# Antibody Fv design review: a SnoaL-like domain-containing protein

Target, a SnoaL-like domain-containing protein: MTEQSPRPQLEVVRRFWEAQAAGDGQSARAVITDDMEWTVVGQHSSLARTYYGADAFFNELIGTLASTFVPGSAAMEMRGMYLDAEQSMVVTHLRETARTHDGLFFDNDIVTIMNVTDGRITRCQEFMDLHEVRRTFGEENLRTPLATLNLEG

Starting Fv: VH: QVQLLESGGKLVKPGGSLRLSCAASGFSFSDSYMIWIRQAPGKGLEWISYISPYNGKPIYADSLMGRFTISRDNAKNSLYLQMNSLRTEDTAVYYCARRPTPFKTPRGIRDFFVHWGQGTLVTVSS VL: DIVMTQSPLSLPVTPGEPASISCRSSQSLLLSEDRNLLEWYLQKPGQSPQLLIYLASYRASGVPDRFSGSGSGTDFTLKISRVEAEDAGVYYCMQLLSSQSTFGGGTKVEIK

Predicted complex (target, then binder):
């Protein structure tokens, strides 16, 4: 297949993920807006919040992932990509594997839902197993188990 | 096209210091993990260190015992290796390298390549 | 450190014949059910190393089909189905599971 697919929203998102895997932030920035909002959906993880703007996405979210993983151990797989042309939305199913510097294995299936406007991604919602994130990023004790609370007081 | 050009290798006496440079072009240096690898004459490859593009945190081979410092200057697209307390066993060709993350897709695997410089020779001899 | 052991140390080969190189690691390189964090490099005489295989079994860009990698866990093999003169050099395996990345000692392939 050539890169001349008639579905330009899919090609925008494909270019984004290829650039991210290549460590090509310039190419990744070319297909997102400066004010893009990226949300890691969920609660009770320091990663689970909205990153306002491309700079926050790269410096805070991507930077945290990169500092946690042994760089040579990281690998990505795109398992599927699906277009809703009427709403200009692309759903991508990814798998990311890596080893943390603490010796833990990260293996997560990730779904992103991206809005694409005028050839650029403007908004992303990222869904993943946050228990896997909390386990491998050292966040397991975000909640105190009931057995450790002083319920008499 | 991607280029990595090491420089600074020369003859140095034991106990001396030397700074190596690696000039990069043809890719987004500020977003890339950068690596130093060395090869003693007639010997195999030995990884030395890498530096993350995020926060600049380095990791070093334990065998260096804190004698080397990797750094980067994103404004100059340059990677550095500061080598102190040099020993004769540090005699080697020093390479810089760049490695992306592997990415598999339903269409197959996107082009994956590890880029190496040509190397610079450091000789430590009395 | 994860110790990487290659065999043979030297492998003379006649052009057109197959070649097989073994790499063993002191610990499993299997990250999850299907991710073996092992790479193969070739260093031709007078050149910088070049990547041949990543994730134990995938060919890097521009690498001919005659190169293949296999294995899992602790035992890995690089095969060249029909050796050509340009394949002469030293082959290294490398593990990427640990932040202390390590190479095998190398296998020198010589064309007879």
């Amino acid at each position: 297949m050539t890169e001349q697919s008639p579905r330009p929203q899919l090609e925008v998102v494909r270019r984004f993920w290829e650039a991210q895997a290549a460590g090509d932030g310039q190419s990744a920035r070319a297909v997102i807006t400066d004010d893009m909002e990226w949300t890691v959906v969920g609660q009770h993880s320091s990663l689970a919040r909205t990153y306002y703007g491309a700079d926050a996405f790269f410096n805070e979210l991507i930077g945290t992932l990169a500092s946690t993983f042994v760089p040579g151990s990281a690998a990505m797989e795109m398992r599927g990509m699906y277009l809703d042309a009427e709403q200009s939305m692309v759903v991508t199913h990814l798998r990311e594997t890596a080893r943390t510097h603490d010796g833990l294995f990260f293996d997560n299936d990730i779904v992103t839902i991206m809005n694409v406007t005028d050839g650029r991604i403007t908004r992303c919602q990222e869904f993943m197993d946050l228990h896997e994130v909390r386990r491998t990023f050292g966040e397991e004790n975000l909640r105190t188990p009931l057995a450790t609370l002083n319920l008499e007081g | 096209q991607v280029q990595l050009l090491e420089s600074g290798g020369k003859l140095v006496k034991p106990g001396g210091s030397l700074r190596l440079s690696c000039a990069a072009s043809g890719f987004s240096f500020s977003d890339s993990y950068m690596i130093w690898i060395r090869q003693a004459p007639g010997k195999g490859l030995e990884w030395i260190s890498y530096i993350s593009p995020y926060n600049g945190k380095p990791i070093y081979a334990d065998s260096l015992m804190g004698r080397f410092t990797i750094s980067r200057d994103n404004a100059k697209n340059s990677l550095y290796l500061q080598m102190n307390s040099l020993r004769t066993e540090d005699t080697a060709v020093y390479y810089c390298a760049r490695r992306p993350t592997p990415f598999k897709t339903p269409r197959g695997i996107r082009d994956f390549f590890v880029h190496w410089g040509q190397g610079t020779l450091v000789t430590v001899s009395s | 450190d994860i110790v990487m052991t290659q065999s043979p140390l030297s492998l003379p080969v006649t052009p057109g014949e197959p070649a097989s190189i073994s790499c063993r690691s002191s610990q499993s390189l299997l990250l999850s059910e299907d991710r073996n964090l092992l790479e193969w490099y070739l260093q031709k005489p007078g050149q910088s190393p070049q990547l041949l295989i990543y994730l134990a079994s995938y060919r890097a860009s521009g690498v001919p089909d005659r190169f293949s990698g296999s294995g899992s866990g602790t035992d890995f093999t690089l095969k060249i189905s029909r050796v050509e003169a340009e394949d002469a050099g030293v082959y290294y395996c490398m593990q990427l599971l640990s932040s202390q990345s390590t190479f095998g000692g190398g296998t020198k392939v010589e064309i007879k």

All structures and effects of sequence changes described here are computed predictions, not measurements.

## CDR-H3 along the target strand

The first design makes the swap H:K104I (H: and L: mark the heavy and light chains, target residues have no prefix, and each chain is numbered sequentially). The lysine lies against E77 and forms backbone hydrogen bonds with M76 and M78. The sequence containing H:K104I is predicted to bind more tightly and becomes the running best. Isoleucine keeps the same contacts. Its branched side chain may suit strand pairing, but no new contact explains the gain.

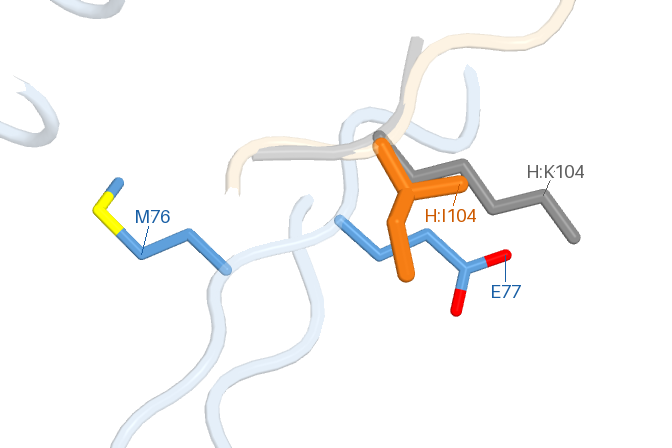
H:K104I beside M76 and E77, with the old side chain gray, the new one orange and target residues blue. Dashes in these pictures mark polar contacts in a single prediction; the text goes by what most predictions agree on, which may be fewer bonds.

## CDR-H1 near P71

H:Y33V replaces a tyrosine that touches P71 and hydrogen-bonds to the A66 backbone. Relative to the running best, the swap is predicted to favor complex formation, and it is carried forward. Valine still touches P71, while H:S52 takes over the bond to A66 and H:Y50 reaches target H101. The smaller side chain may let CDR-H2 settle against the target.

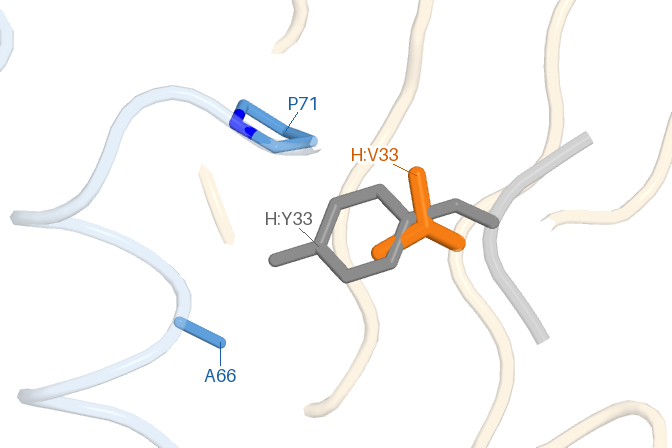
H:Y33V with target A66 and P71.

## Backbone contacts of CDR-H3 and CDR-H2

H:P102L changes a proline that rests on A75 and pairs with the M76 backbone. Predicted affinity goes down. Leucine preserves both contacts, but H:R99 loses its bond to G72 and H:T101 leaves A75. Proline's rigidity probably helps position the surrounding loop.

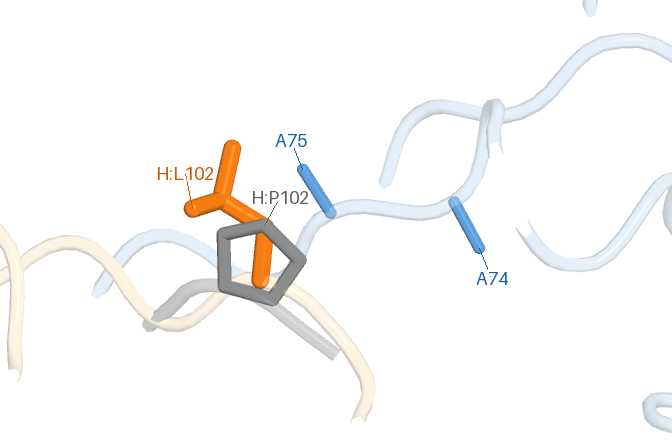
H:P102L with target A74 and A75.

H:S52A removes the hydroxyl from a serine that touches A66 and hydrogen-bonds to its backbone. This design is modelled as binding more loosely. Alanine still touches A66, so the missing hydrogen bond is the likely cost.

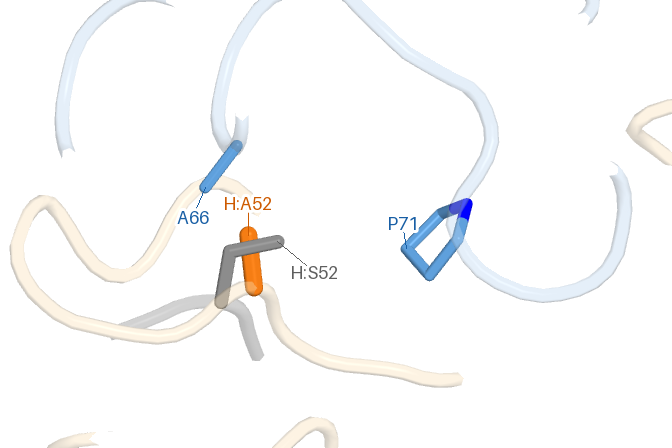
H:S52A near target A66 and P71.

H:I104K restores lysine where isoleucine touches E77 and pairs with M76 and M78. In the prediction, complex formation is essentially unaffected, and isoleucine stays. Lysine makes the same contacts. The earlier advantage of isoleucine is therefore not evident once H:V33 is present.

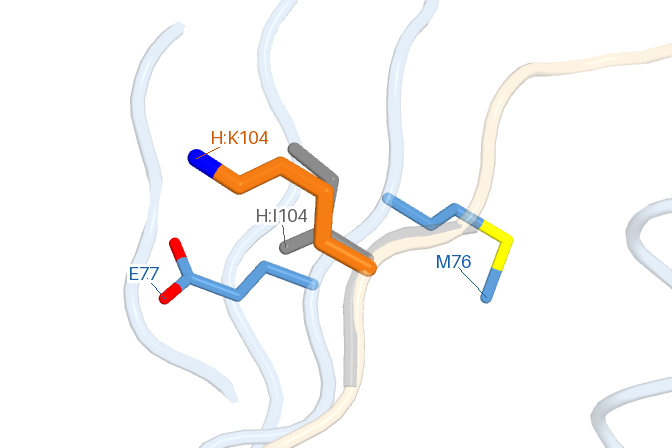
H:I104K beside target M76 and E77.

H:I104W puts a large aromatic ring in place of that same isoleucine beside E77. Predicted affinity drops sharply. Tryptophan retains the backbone bonds and the E77 contact and adds A75, so the contacts do not explain the drop. Its bulk may be harder to accommodate than either isoleucine or lysine.

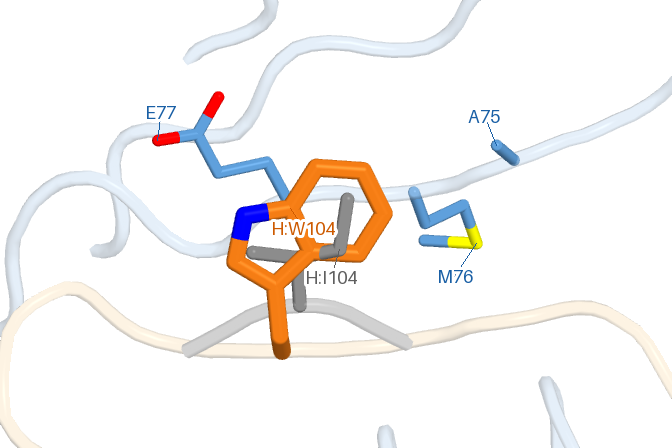
H:I104W with target A75, M76 and E77.

H:T105V exchanges a threonine lying against M78 for a nonpolar residue of similar shape. The sequence is expected to bind about as tightly as the running best and is not kept. Valine only grazes M78, suggesting that neither the hydroxyl nor close packing here contributes much.

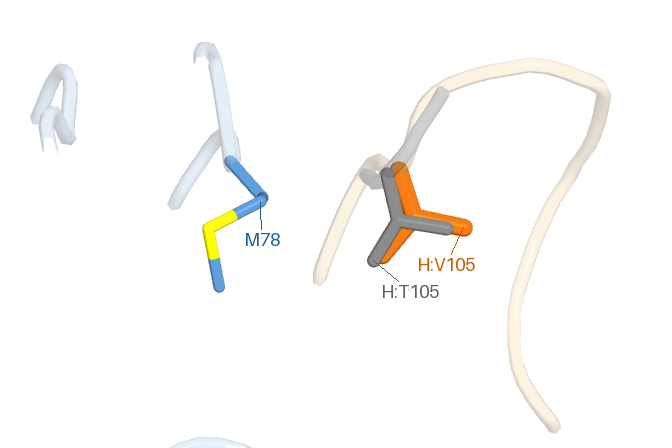
H:T105V beside target M78.

## CDR-L3 near V70

L:S99T adds a methyl group to a serine that contacts V70. Modelled complex formation is about the same, so serine stays. Threonine hydrogen-bonds to target H101, while H:S52 loses its hold on A66. The gain and loss may offset each other.

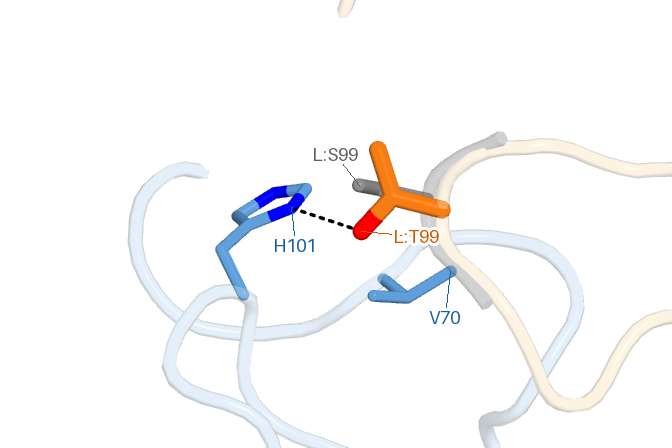
L:S99T with target V70 and H101.

## Heavy-chain loops around A21, D24 and A75

H:T101N alters a threonine that sits among A21, A74 and A75 and shares a backbone hydrogen bond with A21. Computed affinity falls steeply. Asparagine loses all these contacts and merely brushes G23, and the salt bridge from H:R110 to E18 disappears. The longer, more polar side chain probably fits poorly among the alanines.

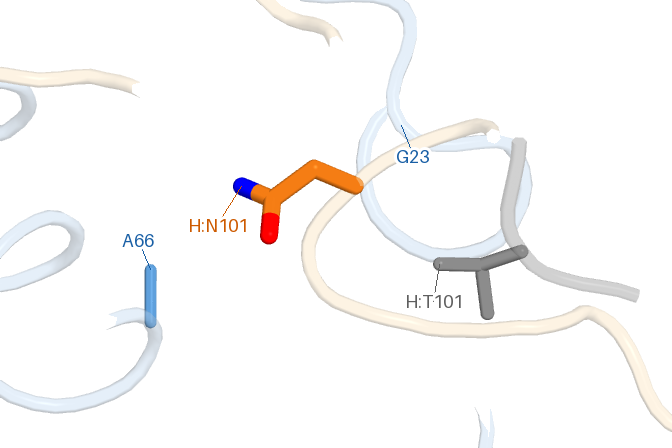
H:T101N with target G23 and A66, the old binder overlaid on the new pose.

H:S28N enlarges a serine that rests against D24. The resulting sequence is predicted to bind more loosely. Asparagine makes only glancing contact with G23 through Q26, suggesting that this target turn accommodates a smaller residue better.

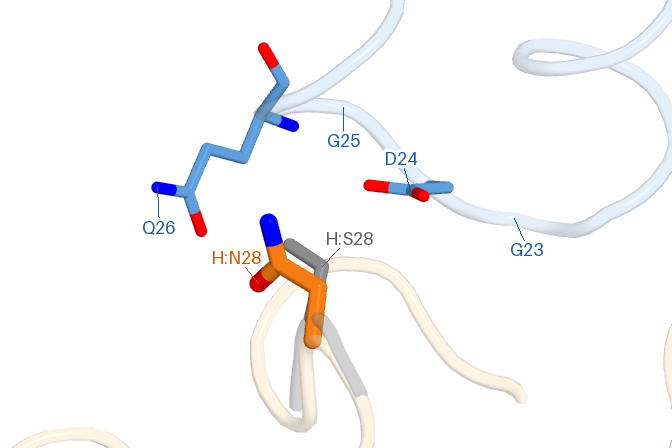
H:S28N beside target G23, D24, G25 and Q26.

H:P102F returns to the proline that touches A75 and pairs with M76. Relative to the running best, the swap is predicted to disfavor complex formation. Phenylalanine reaches L65, F69, A74 and M76, but its backbone bond to M76 is gone, as is the one from H:T101 to A21. As with leucine, extra hydrophobic surface seems unable to replace the loop shape that proline supports.

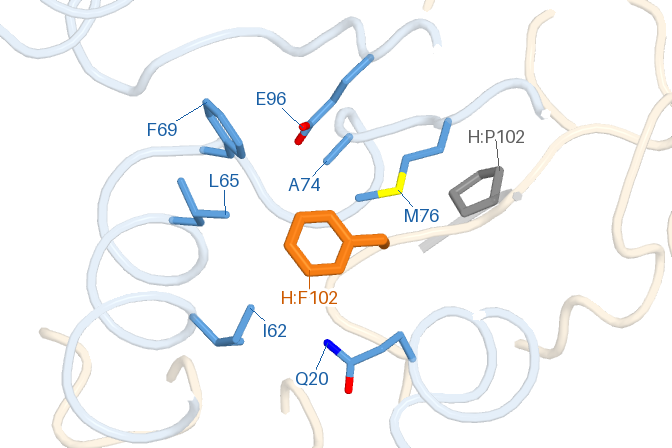
H:P102F with target residues including L65, F69, A74 and M76, the old binder overlaid on the new pose.

## CDR-H2 against the target helix

H:Y54R replaces a tyrosine lying across F58, I62 and G63. Predicted affinity is far lower. Arginine keeps F58 and hydrogen-bonds to N59 but gives up I62 and G63. A flexible, charged side chain probably covers this nonpolar patch less well than a ring.

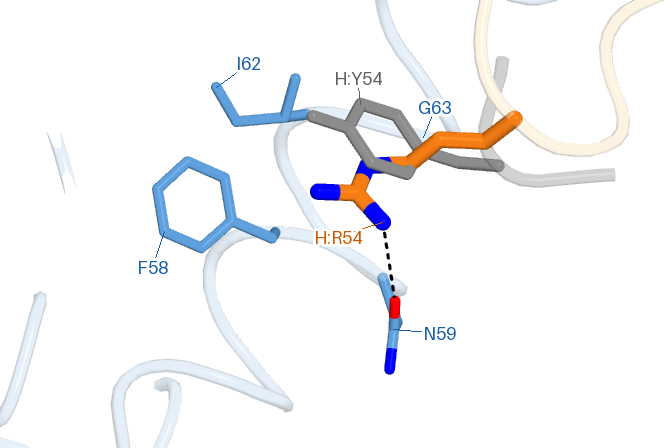
H:Y54R with target F58, N59, I62 and G63.

## The light chain over the target sheet

L:R35K changes an arginine that forms a salt bridge with E77, touches and hydrogen-bonds to T97, and sits near the like-charged R95. The design is predicted to bind with much the same tightness, and arginine stays. Lysine keeps the salt bridge and remains near R95 but loses T97, suggesting that the positive charge matters more than the T97 contact.

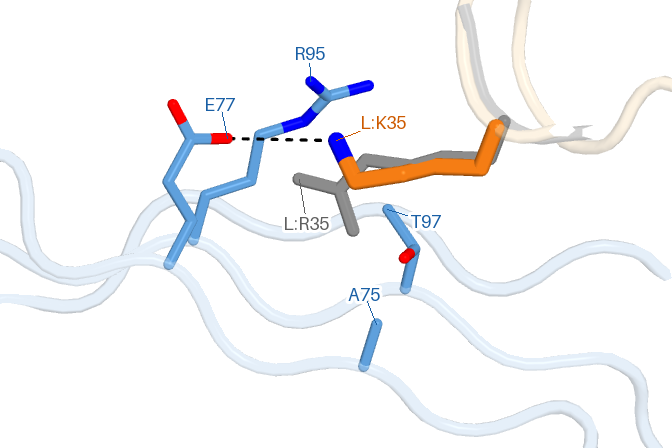
L:R35K with target A75, E77, R95 and T97.

L:L55I replaces a leucine that only just reaches A75. The swap leaves computed complex formation about the same and is not adopted. Isoleucine touches A75 just as lightly, so the position probably contributes little.

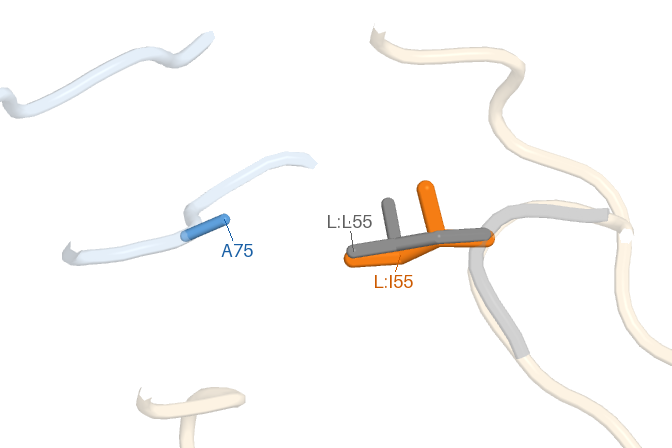
L:L55I near target A75.

## Heavy-chain contacts around the target helices

H:S28T adds a branch to the serine beside D24. Predicted affinity declines. Threonine keeps that contact and gains a hydrogen bond to D24, but H:R110 loses its packing and salt bridge with E18. As with asparagine, added size here may disturb contacts elsewhere.

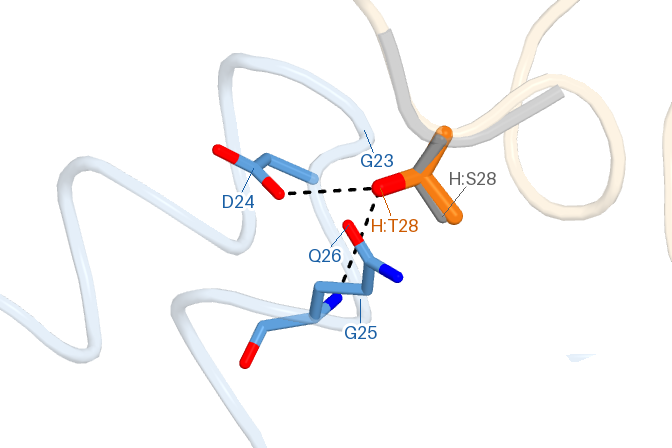
H:S28T beside target G23, D24, G25 and Q26.

H:F103R replaces a phenylalanine nestled among W17, E18, A21, M76 and M78. The sequence containing it is predicted to bind far more loosely. Arginine abandons that pocket and touches only A74. The largely hydrophobic space between helix and strand is probably a poor place to bury a charge.

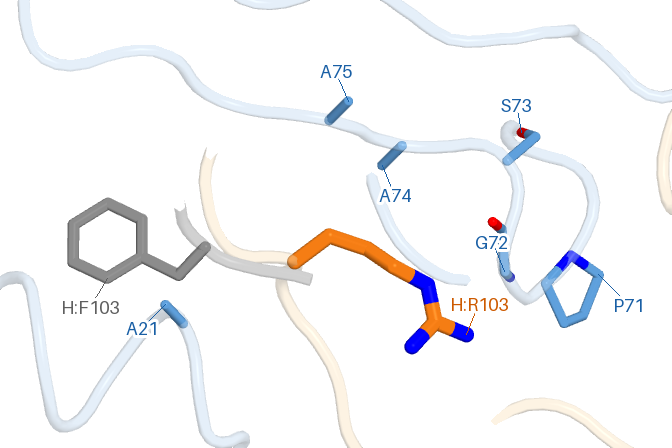
H:F103R with target A21 and P71 through A75, the old binder overlaid on the new pose.

H:Y54E puts an acid in place of the tyrosine covering F58, I62 and G63. In the model, the swap disfavors complex formation. Glutamate touches G63 and A66 but loses F58 and I62. With both charges faring worse than tyrosine, lost ring packing is the likely common cause.

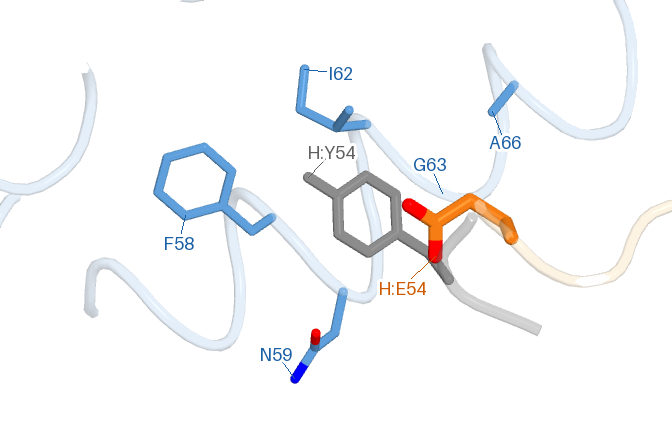
H:Y54E with target F58, N59, I62, G63 and A66.

## The whole interface

The best design overall carries H:Y33V and H:K104I and is predicted to bind far better than the starting Fv.

Final Fv: VH: QVQLLESGGKLVKPGGSLRLSCAASGFSFSDSVMIWIRQAPGKGLEWISYISPYNGKPIYADSLMGRFTISRDNAKNSLYLQMNSLRTEDTAVYYCARRPTPFITPRGIRDFFVHWGQGTLVTVSS VL: DIVMTQSPLSLPVTPGEPASISCRSSQSLLLSEDRNLLEWYLQKPGQSPQLLIYLASYRASGVPDRFSGSGSGTDFTLKISRVEAEDAGVYYCMQLLSSQSTFGGGTKVEIK

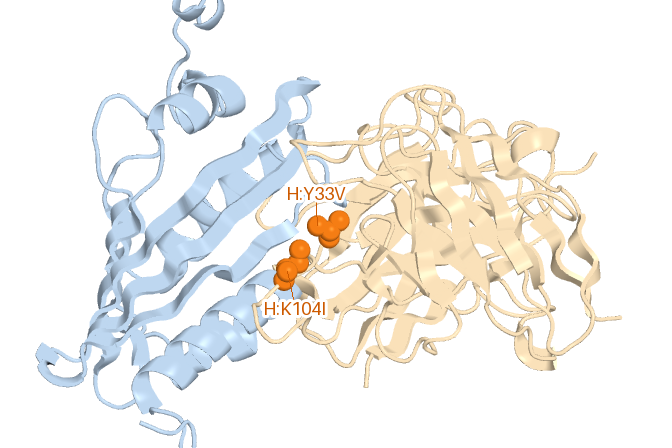
The final complex, with the target pale blue, the binder pale orange and the H:Y33V and H:K104I side chains as orange spheres.

The predictions favor a CDR-H3 that pairs its backbone with M76 and M78 and fills the space between that strand and the W17 helix. They favor compact threonine at H:101, proline at H:102 and phenylalanine at H:103. Isoleucine and lysine both serve at H:104 alongside H:V33, and H:105 accepts threonine or valine.

Around this core, the preferred residues are a small serine at H:28, valine at H:33, a serine hydroxyl at H:52 for the A66 backbone, and an aromatic ring at H:54. The light chain tolerates conservative swaps at L:35, L:55 and L:99 without predicted gain, with either arginine or lysine at L:35 pairing with E77.

The predictions argue against charges at H:54 or H:103, replacing H:P102, asparagine at H:101, tryptophan at H:104 and enlarging H:S28. New hydrogen bonds or packing do not improve predicted binding here when they displace the core CDR-H3 contacts or the ring on the F58 helix.